The starting design was a 63-residue minibinder whose two helices lay against a DUF736 family protein from Rhizobium.

Target sequence: MKIGRFERTEQGFKGRIITLECQSEKVEIRSKKEEGAYDVLINGADVGYAKVSGVDRDVIVVQIDDPSFDAPIEAQLRPDGIWFALERKRS

Starting design: SSPEEDREFEKLMAIHAPMIAQEIEEVREAIASGASGEKIAELIRDLISLIELTIDVYEEHAN

Predicted starting complex, target first:
Amino acid sequence: MKIGRFERTEQGFKGRIITLECQSEKVEIRSKKEEGAYDVLINGADVGYAKVSGVDRDVIVVQIDDPSFDAPIEAQLRPDGIWFALERKRS
Amino acid sequence: SSPEEDREFEKLMAIHAPMIAQEIEEVREAIASGASGEKIAELIRDLISLIELTIDVYEEHAN
Repeated sequence: MKIGRFERTEQGFKGRIITLECQSEKVEIRSKKEEGAYDVLINGADVGYAKVSGVDRDVIVVQIDDPSFDAPIEAQLRPDGIWFALERKRS
Repeated sequence: SSPEEDREFEKLMAIHAPMIAQEIEEVREAIASGASGEKIAELIRDLISLIELTIDVYEEHAN
């Protein structure tokens, strides 16, 4: 299920997420000093992390958690035309 | 699709629809207030991104 759309920036990615639990227009996936590692910020608050997949270098594995969530959001960021799609795995 | 999937889809569309309407209104207000072409283009890109995400969700539900 596609839950977000992002564009590449100098510092990583920026975009939005829309789920039943989370609606934000200000989501950043910001590069850390360690290569292939990212912080995830929603409205400037650190809510998760992301890392380049060990299996597919075009995929970034994303995890976001907040006390209001029943469970962490686990998703993958993939190229999709001129955008990047954030896709949640179905359980 | 299952009844649960249909209910989730309906809830998601109920969130998407007013967001789209609000972003359209933001474009109208920016034009009316004389915002720069660069600002208006930014707002339109945001709106396109939202619409495309809405379409993606619809297509996934239909399949």

Helix 1 rested on the target's Ile18 and neighbouring loop residues Thr19, Leu20 and Gln23. Helix 2 crossed the target's strands, with Leu53 against target residues Lys2 to Arg5 and Ile18, and acidic side chains near target Lys2 and Arg5. All structures and changes in binding were computational predictions, unconfirmed by measurement. Below, residues are the binder's unless assigned to the target.

## Candidate 1

L12F enlarged a leucine lying against target Met1, Thr19 and Leu20, while I48V shortened a residue that grazed target Trp83. For this variant, binding probably deteriorated sharply. No reliable pose emerged. The ring may have crowded the target loop, although the substitutions were not separated.

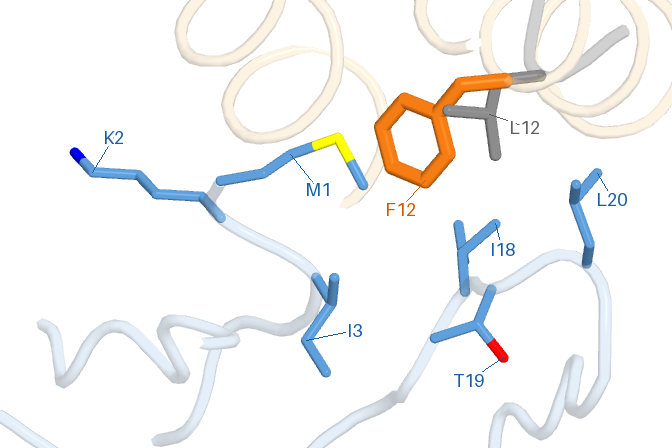
L12F near target Met1, Thr19 and Leu20; close-ups show old side chains in gray, new ones in orange and target residues in blue. Only one of the repeated predictions is pictured each time, with dashes for its possible hydrogen bonds; a bond that most other predictions lack is treated as absent in the text.

## Candidate 2

E8I, I15F, L50S and D56E were combined. Glu8 had brushed target Met1 and Leu20, Ile15 had touched target Gln23, Leu50 had met target Arg16, and Asp56 had paired with target Lys2 and Arg5. The target was predicted to find this a far looser partner. The binder could not be placed confidently, and no single cause stood out.

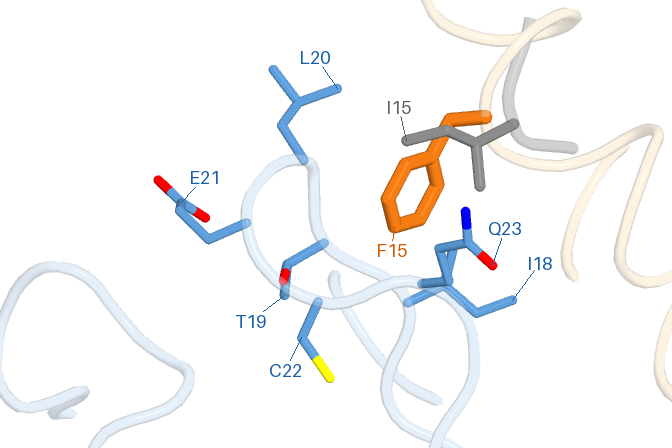
I15F beside target Leu20 and Gln23.

## Candidate 3

E8D shortened the glutamate at the edge of target Met1 and Leu20. E52R reversed a charge that had formed a salt bridge with target Arg5 and a hydrogen bond with target Trp83. Judged against the running best, the modelled hold was firmer, and both substitutions were carried forward.

Asp8 settled against target Leu20, while Arg52 lay against target Arg5 despite their like charges. Ile48 now met target Trp83, and Ser49 hydrogen-bonded to target Arg16. These gains may have outweighed the lost salt bridge.

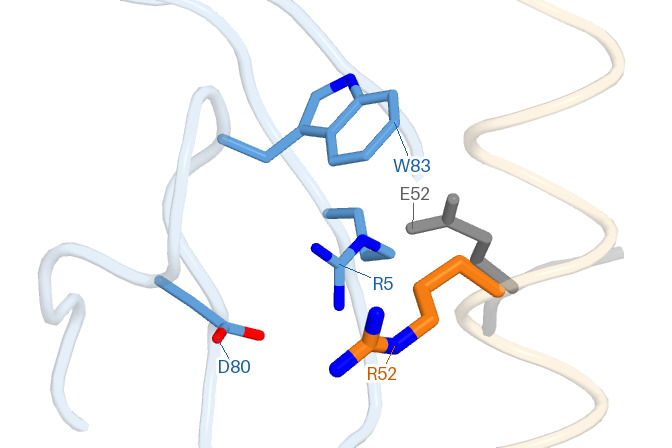
E52R with target Arg5, Asp80 and Trp83.

## Candidate 4

S49D replaced the serine contacting target Arg16 and Trp83, and L53F enlarged the leucine lying across the target's strands. With these substitutions, the binder appeared in the model to bind much less tightly. Asp49 formed salt bridges with target Arg5 and Arg16, and Phe53 kept leucine's partners, but Ile48 and Glu60 lost packing against the target. The ring may have prevented helix 2 from seating closely.

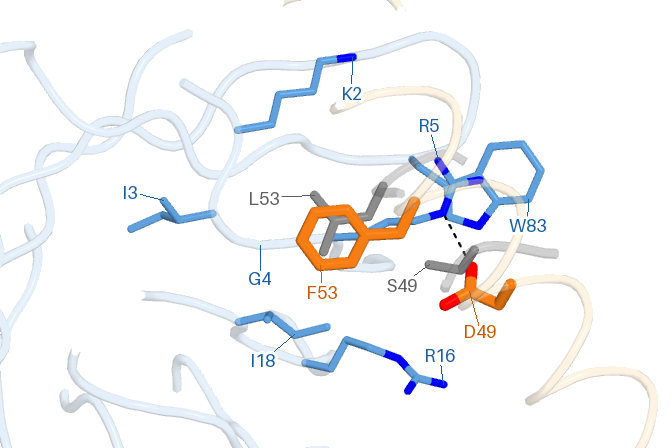
L53F and S49D among target Gly4, Arg5, Arg16 and Ile18.

## Candidate 5

K11M replaced a lysine skimming target Leu20, and M19R a methionine against target Ile18 and Glu25. Set against the running best, predicted binding was essentially indistinguishable, and neither substitution was kept. Met11 reached target Leu20 and Arg19 paired with target Glu25. Losing both the contact with target Ile18 and Ser49's hydrogen bond possibly offset these gains.

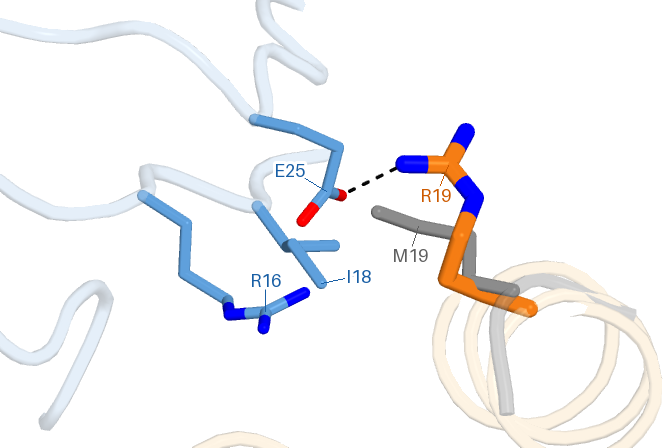
M19R with target Arg16, Ile18 and Glu25.

## Candidate 6

H16R replaced the histidine resting on target Ile18, and I48M the isoleucine against target Trp83. For this pair, binding probably weakened greatly. No dependable pose was obtained. Both substitutions put longer, more flexible side chains against nonpolar surfaces, and either could have spoiled the fit.

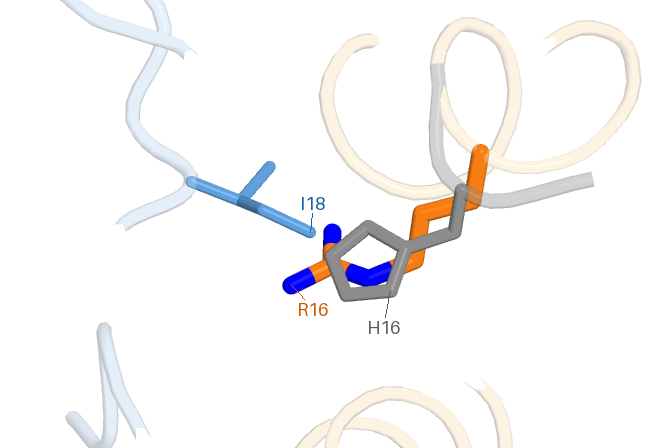
H16R beside target Ile18.

## Candidate 7

I15F, E23M, R52K and L53K were introduced together. Ile15 had touched target Leu20 and Gln23, Glu23 had paired with target Arg16, Arg52 had adjoined target Arg5, and Leu53 had covered the strands. The target was expected to find this a much looser partner. The pose was unresolved. A lysine between target Arg5 and Arg16 was one plausible cause.

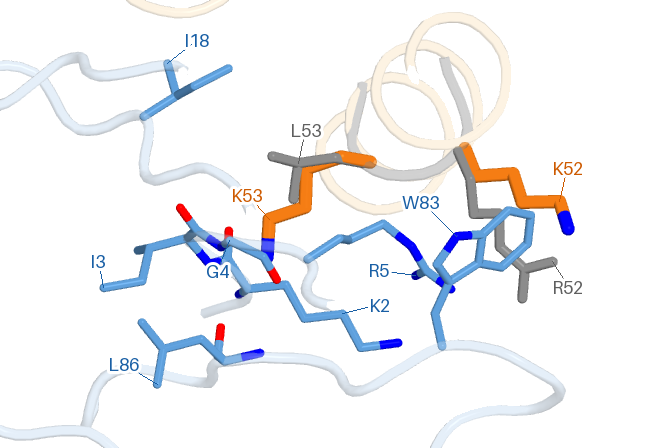
L53K and R52K, laid onto the earlier design's pose, near target Arg5, Ile18 and Trp83.

## Candidate 8

E23R reversed a glutamate that paired with target Arg16 but also lay near target Glu25. A62V altered a residue without steady target contact. Relative to the running best, the computed hold was firmer, and both were retained.

Arg23 formed a salt bridge with target Glu25, at the price of lying near target Arg16, and Lys11 regained target Leu20. Val62 remained off the interface. Position 23 was thus the likelier contributor, although it had merely exchanged one attraction and repulsion for another.

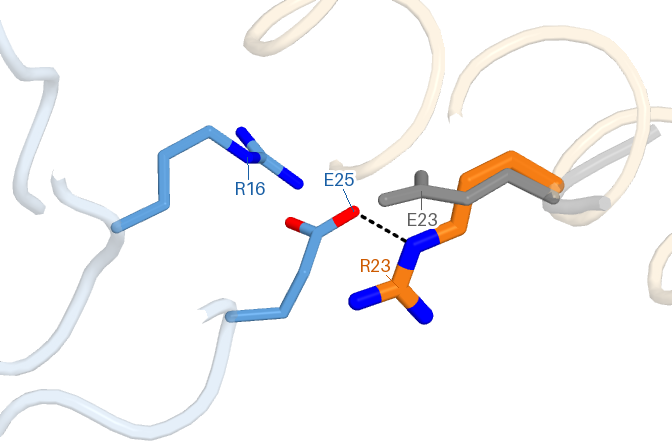
E23R with target Arg16 and Glu25.

## Candidate 9

E10A and R28E changed residues with no steady target contact. S49I replaced the serine touching target Arg16 and Trp83, and E60D shortened a glutamate that contacted target Met1 and Lys2 and lay near target Glu87. With these substitutions, the modelled binder appeared to bind more tightly, and all four were carried forward.

Ile49 nestled against target Arg5, Arg16 and Trp83, while Leu50 left target Arg16. Asp60 kept the hydrogen bond to the backbone of target Lys2 without approaching target Glu87. Better nonpolar packing on the arginine stems and tryptophan ring may have helped, as may reduced repulsion.

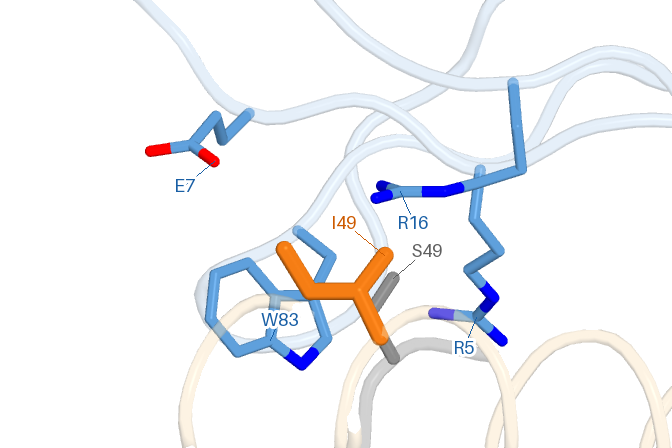
S49I among target Arg5, Glu7, Arg16 and Trp83.

## Candidate 10

L53R replaced the leucine over target Gly4 and Ile18, and D60G removed the side chain contacting target Met1 and Lys2. Compared with the running best, predicted binding was far inferior. No convincing pose was found. Arginine probably suited this arginine-flanked patch poorly, and glycine may also have loosened the helix end.

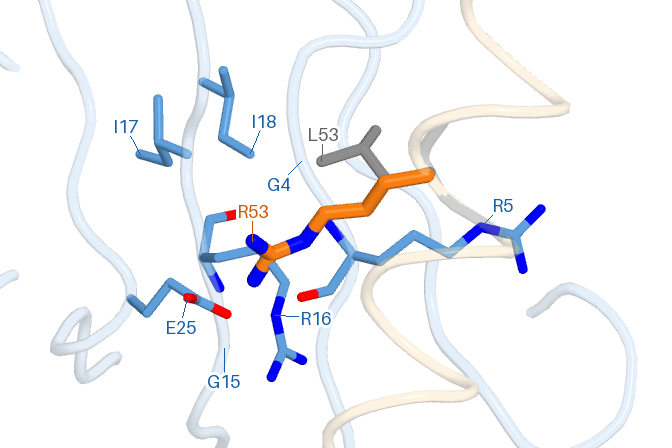
L53R, laid onto the earlier design's pose, near target Gly4, Arg5, Arg16 and Ile18.

## Candidate 11

L53T shortened the same leucine, while D56W replaced the aspartate that touched target Lys2 and paired with target Arg5. For this variant, binding probably deteriorated severely. Its placement was uncertain. Threonine may have underfilled the patch, and tryptophan added bulk while removing a complementary charge.

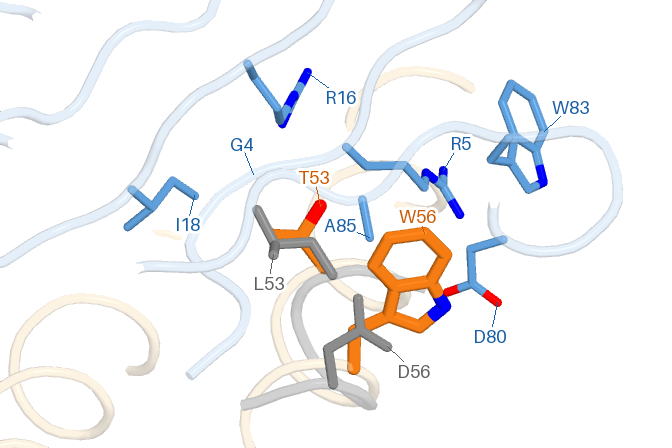
D56W and L53T near target Gly4, Arg5, Ile18 and Asp80.

## Candidate 12

K11R changed the lysine on target Leu20, and L53E made the leucine on the strands acidic. The target was predicted to find this a looser partner. Arg11 scarcely reached target Leu20. Glu53 bonded to target Arg16 and the backbone of target Arg5, but lost target Lys2, Ile3 and Ile18. The polar bonds apparently did not repay the lost packing.

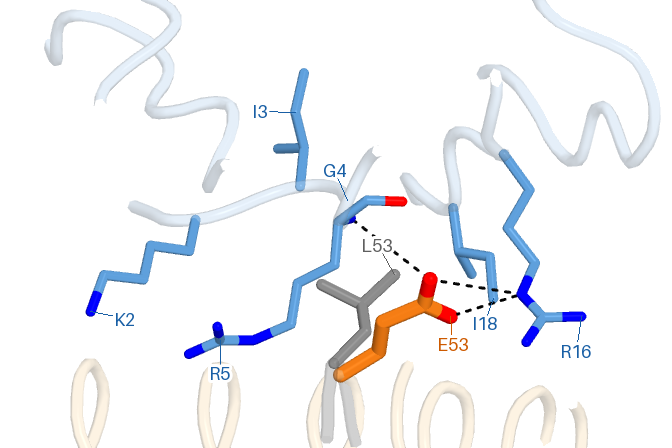
L53E among target Gly4, Arg5, Arg16 and Ile18.

## Candidate 13

K11L and L53Y again replaced the residues on target Leu20 and the strands, respectively. Judged against the running best, the modelled hold was much looser. Leu11 only grazed target Leu20. Tyr53 hydrogen-bonded to the backbone of target Ile3, Gly4 and Ile18, but Ile49 left target Arg16 and Asp60 left target Met1, suggesting that the ring displaced its neighbours.

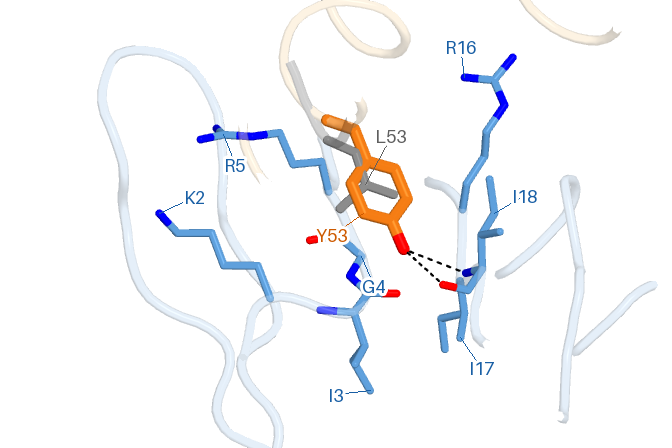
L53Y with target Ile3, Gly4, Arg5 and Ile18.

## Candidate 14

L53Q put an amide in place of the strand-covering leucine, and D56E lengthened the aspartate paired with target Arg5. With these, the binder appeared in the prediction to bind far less tightly. Glu56 kept the salt bridge. Gln53 hydrogen-bonded to the backbone of target Ile3 but packed only against target Gly4 and Ile18, again pointing to lost nonpolar coverage.

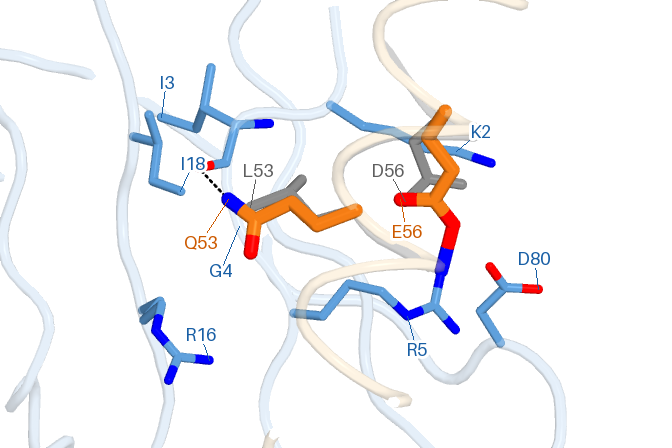
L53Q and D56E near target Ile3, Gly4, Arg5 and Ile18.

## Candidate 15

D8T, I15T, R45M and D60R were combined. Asp8 had touched target Leu20, Ile15 target Gln23, and Asp60 target Met1 and Lys2. Arg45 had paired with target Glu7 and leaned on target Trp83. Against the running best, computed binding was greatly inferior. No pose was trustworthy. Removing the salt bridge or bringing arginine near target Lys2 could each have contributed.

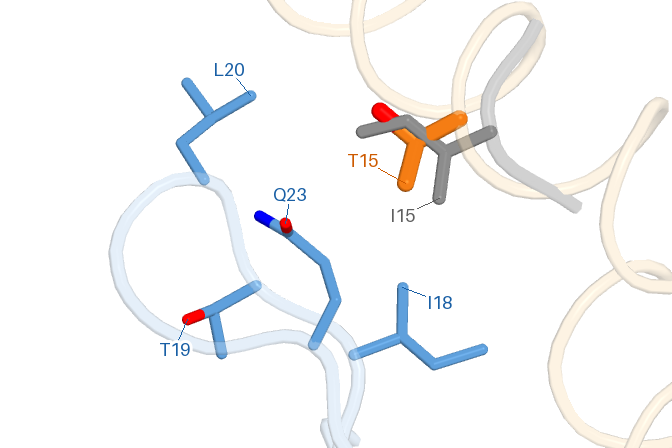
I15T beside target Leu20 and Gln23.

## Candidate 16

K11F replaced the lysine on target Leu20, and D46S removed a negative charge near target Glu7. For this pair, binding probably declined steeply. Phe11 hardly touched target Leu20, while Ser46 gained a hydrogen bond to target Arg16. These contacts did not explain so large a loss.

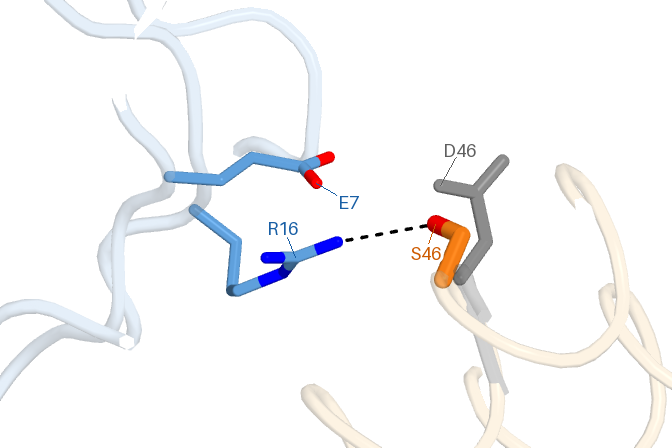
D46S with target Glu7 and Arg16.

## Candidate 17

I15T, I49W, L53Q and D60Q altered, respectively, the residues against target Gln23, the target's Arg5–Arg16–Trp83 cluster, the Gly4 patch and the target's N-terminus. The target was expected to find this a far looser partner. No confident arrangement resulted. Tryptophan may have been too large, but Gln53 had already accompanied a large loss.

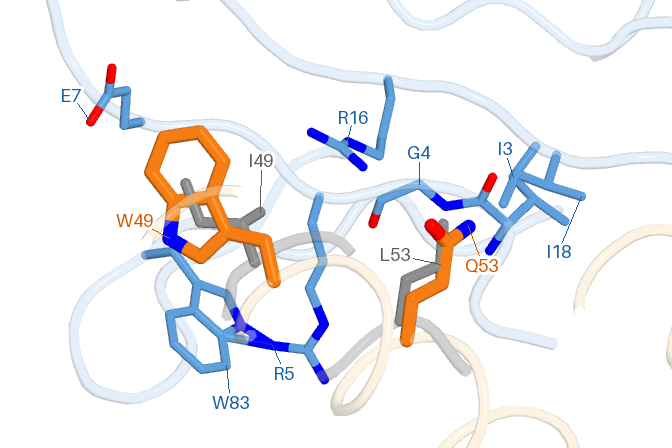
L53Q and I49W near target Arg5, Arg16, Ile18 and Trp83.

## Candidate 18

R23L removed the arginine paired with target Glu25 and close to target Arg16, while R52K changed the one against target Arg5. Beside the running best, the predicted hold was neither appreciably firmer nor looser, and neither substitution was kept. Leu23 just brushed target Arg16, and Lys52 touched target Arg5 and Trp83. The salt bridge seemed dispensable, perhaps because a repulsion left with it and packing increased elsewhere.

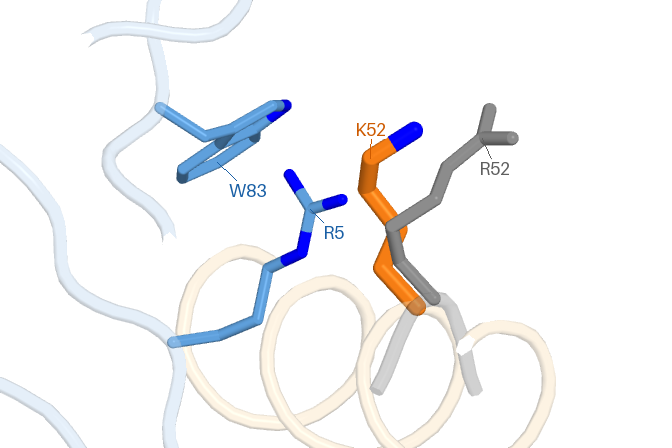
R52K with target Arg5 and Trp83.

## Candidate 19

K11E, I15M, R45K and R52S replaced residues touching target Leu20, Gln23, Glu7 and Arg5, respectively. With these, the modelled binder appeared to bind much less tightly. Met15 added target Leu20, Lys45 kept its salt bridge but lay near target Lys14, and Ser52 still touched target Arg5. Glu11 largely lost target Leu20, Ile49 left target Arg16 and Leu53 left target Lys2. Several small losses may have accumulated.

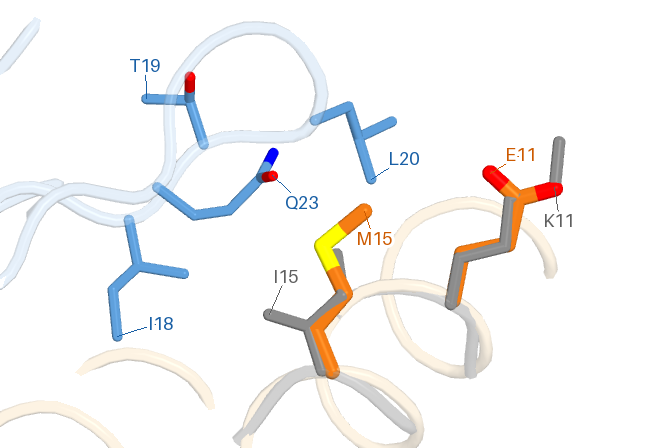
I15M and K11E near target Leu20 and Gln23.

## The resulting design

Candidate 9 was the overall best, carrying E8D, E10A, E23R, R28E, S49I, E52R, E60D and A62V. It had a confidently modelled interface and was predicted to bind far better than the starting design.

Final design: SSPEEDRDFAKLMAIHAPMIAQRIEEVEEAIASGASGEKIAELIRDLIILIRLTIDVYEDHVN

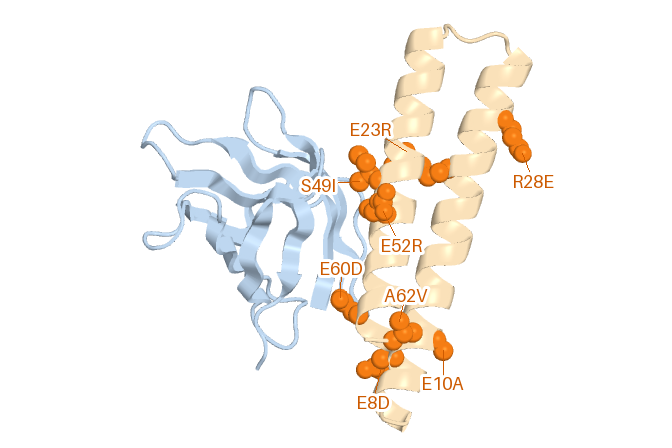
The final complex, with the target pale blue, the binder pale orange and side chains differing from the start as orange spheres.

The predictions favored medium-sized aliphatic side chains at the centre of helix 2: Leu53 over target Gly4 and Ile18, and Ile49 against target Arg5, Arg16 and Trp83. Every candidate with an aromatic, polar or charged residue at position 53 fared worse, even when it gained hydrogen bonds or salt bridges. Around this centre, the favored design placed Arg45 by target Glu7, Asp56 by target Arg5 and Asp60 at the backbone of target Lys2. On helix 1, it kept Lys11, Leu12, Ile15, His16 and Met19 along target Ile18 and the adjoining loop, where aromatic substitutions appeared only in much poorer candidates.

Arginine at positions 23 and 52 accompanied predicted gains, although leucine and lysine, respectively, served about as well together. Because substitutions were never tested singly, these preferences remained inferences. Overall, the predictions favored preserving close nonpolar packing and avoiding extra bulk or polar bonds made at its expense.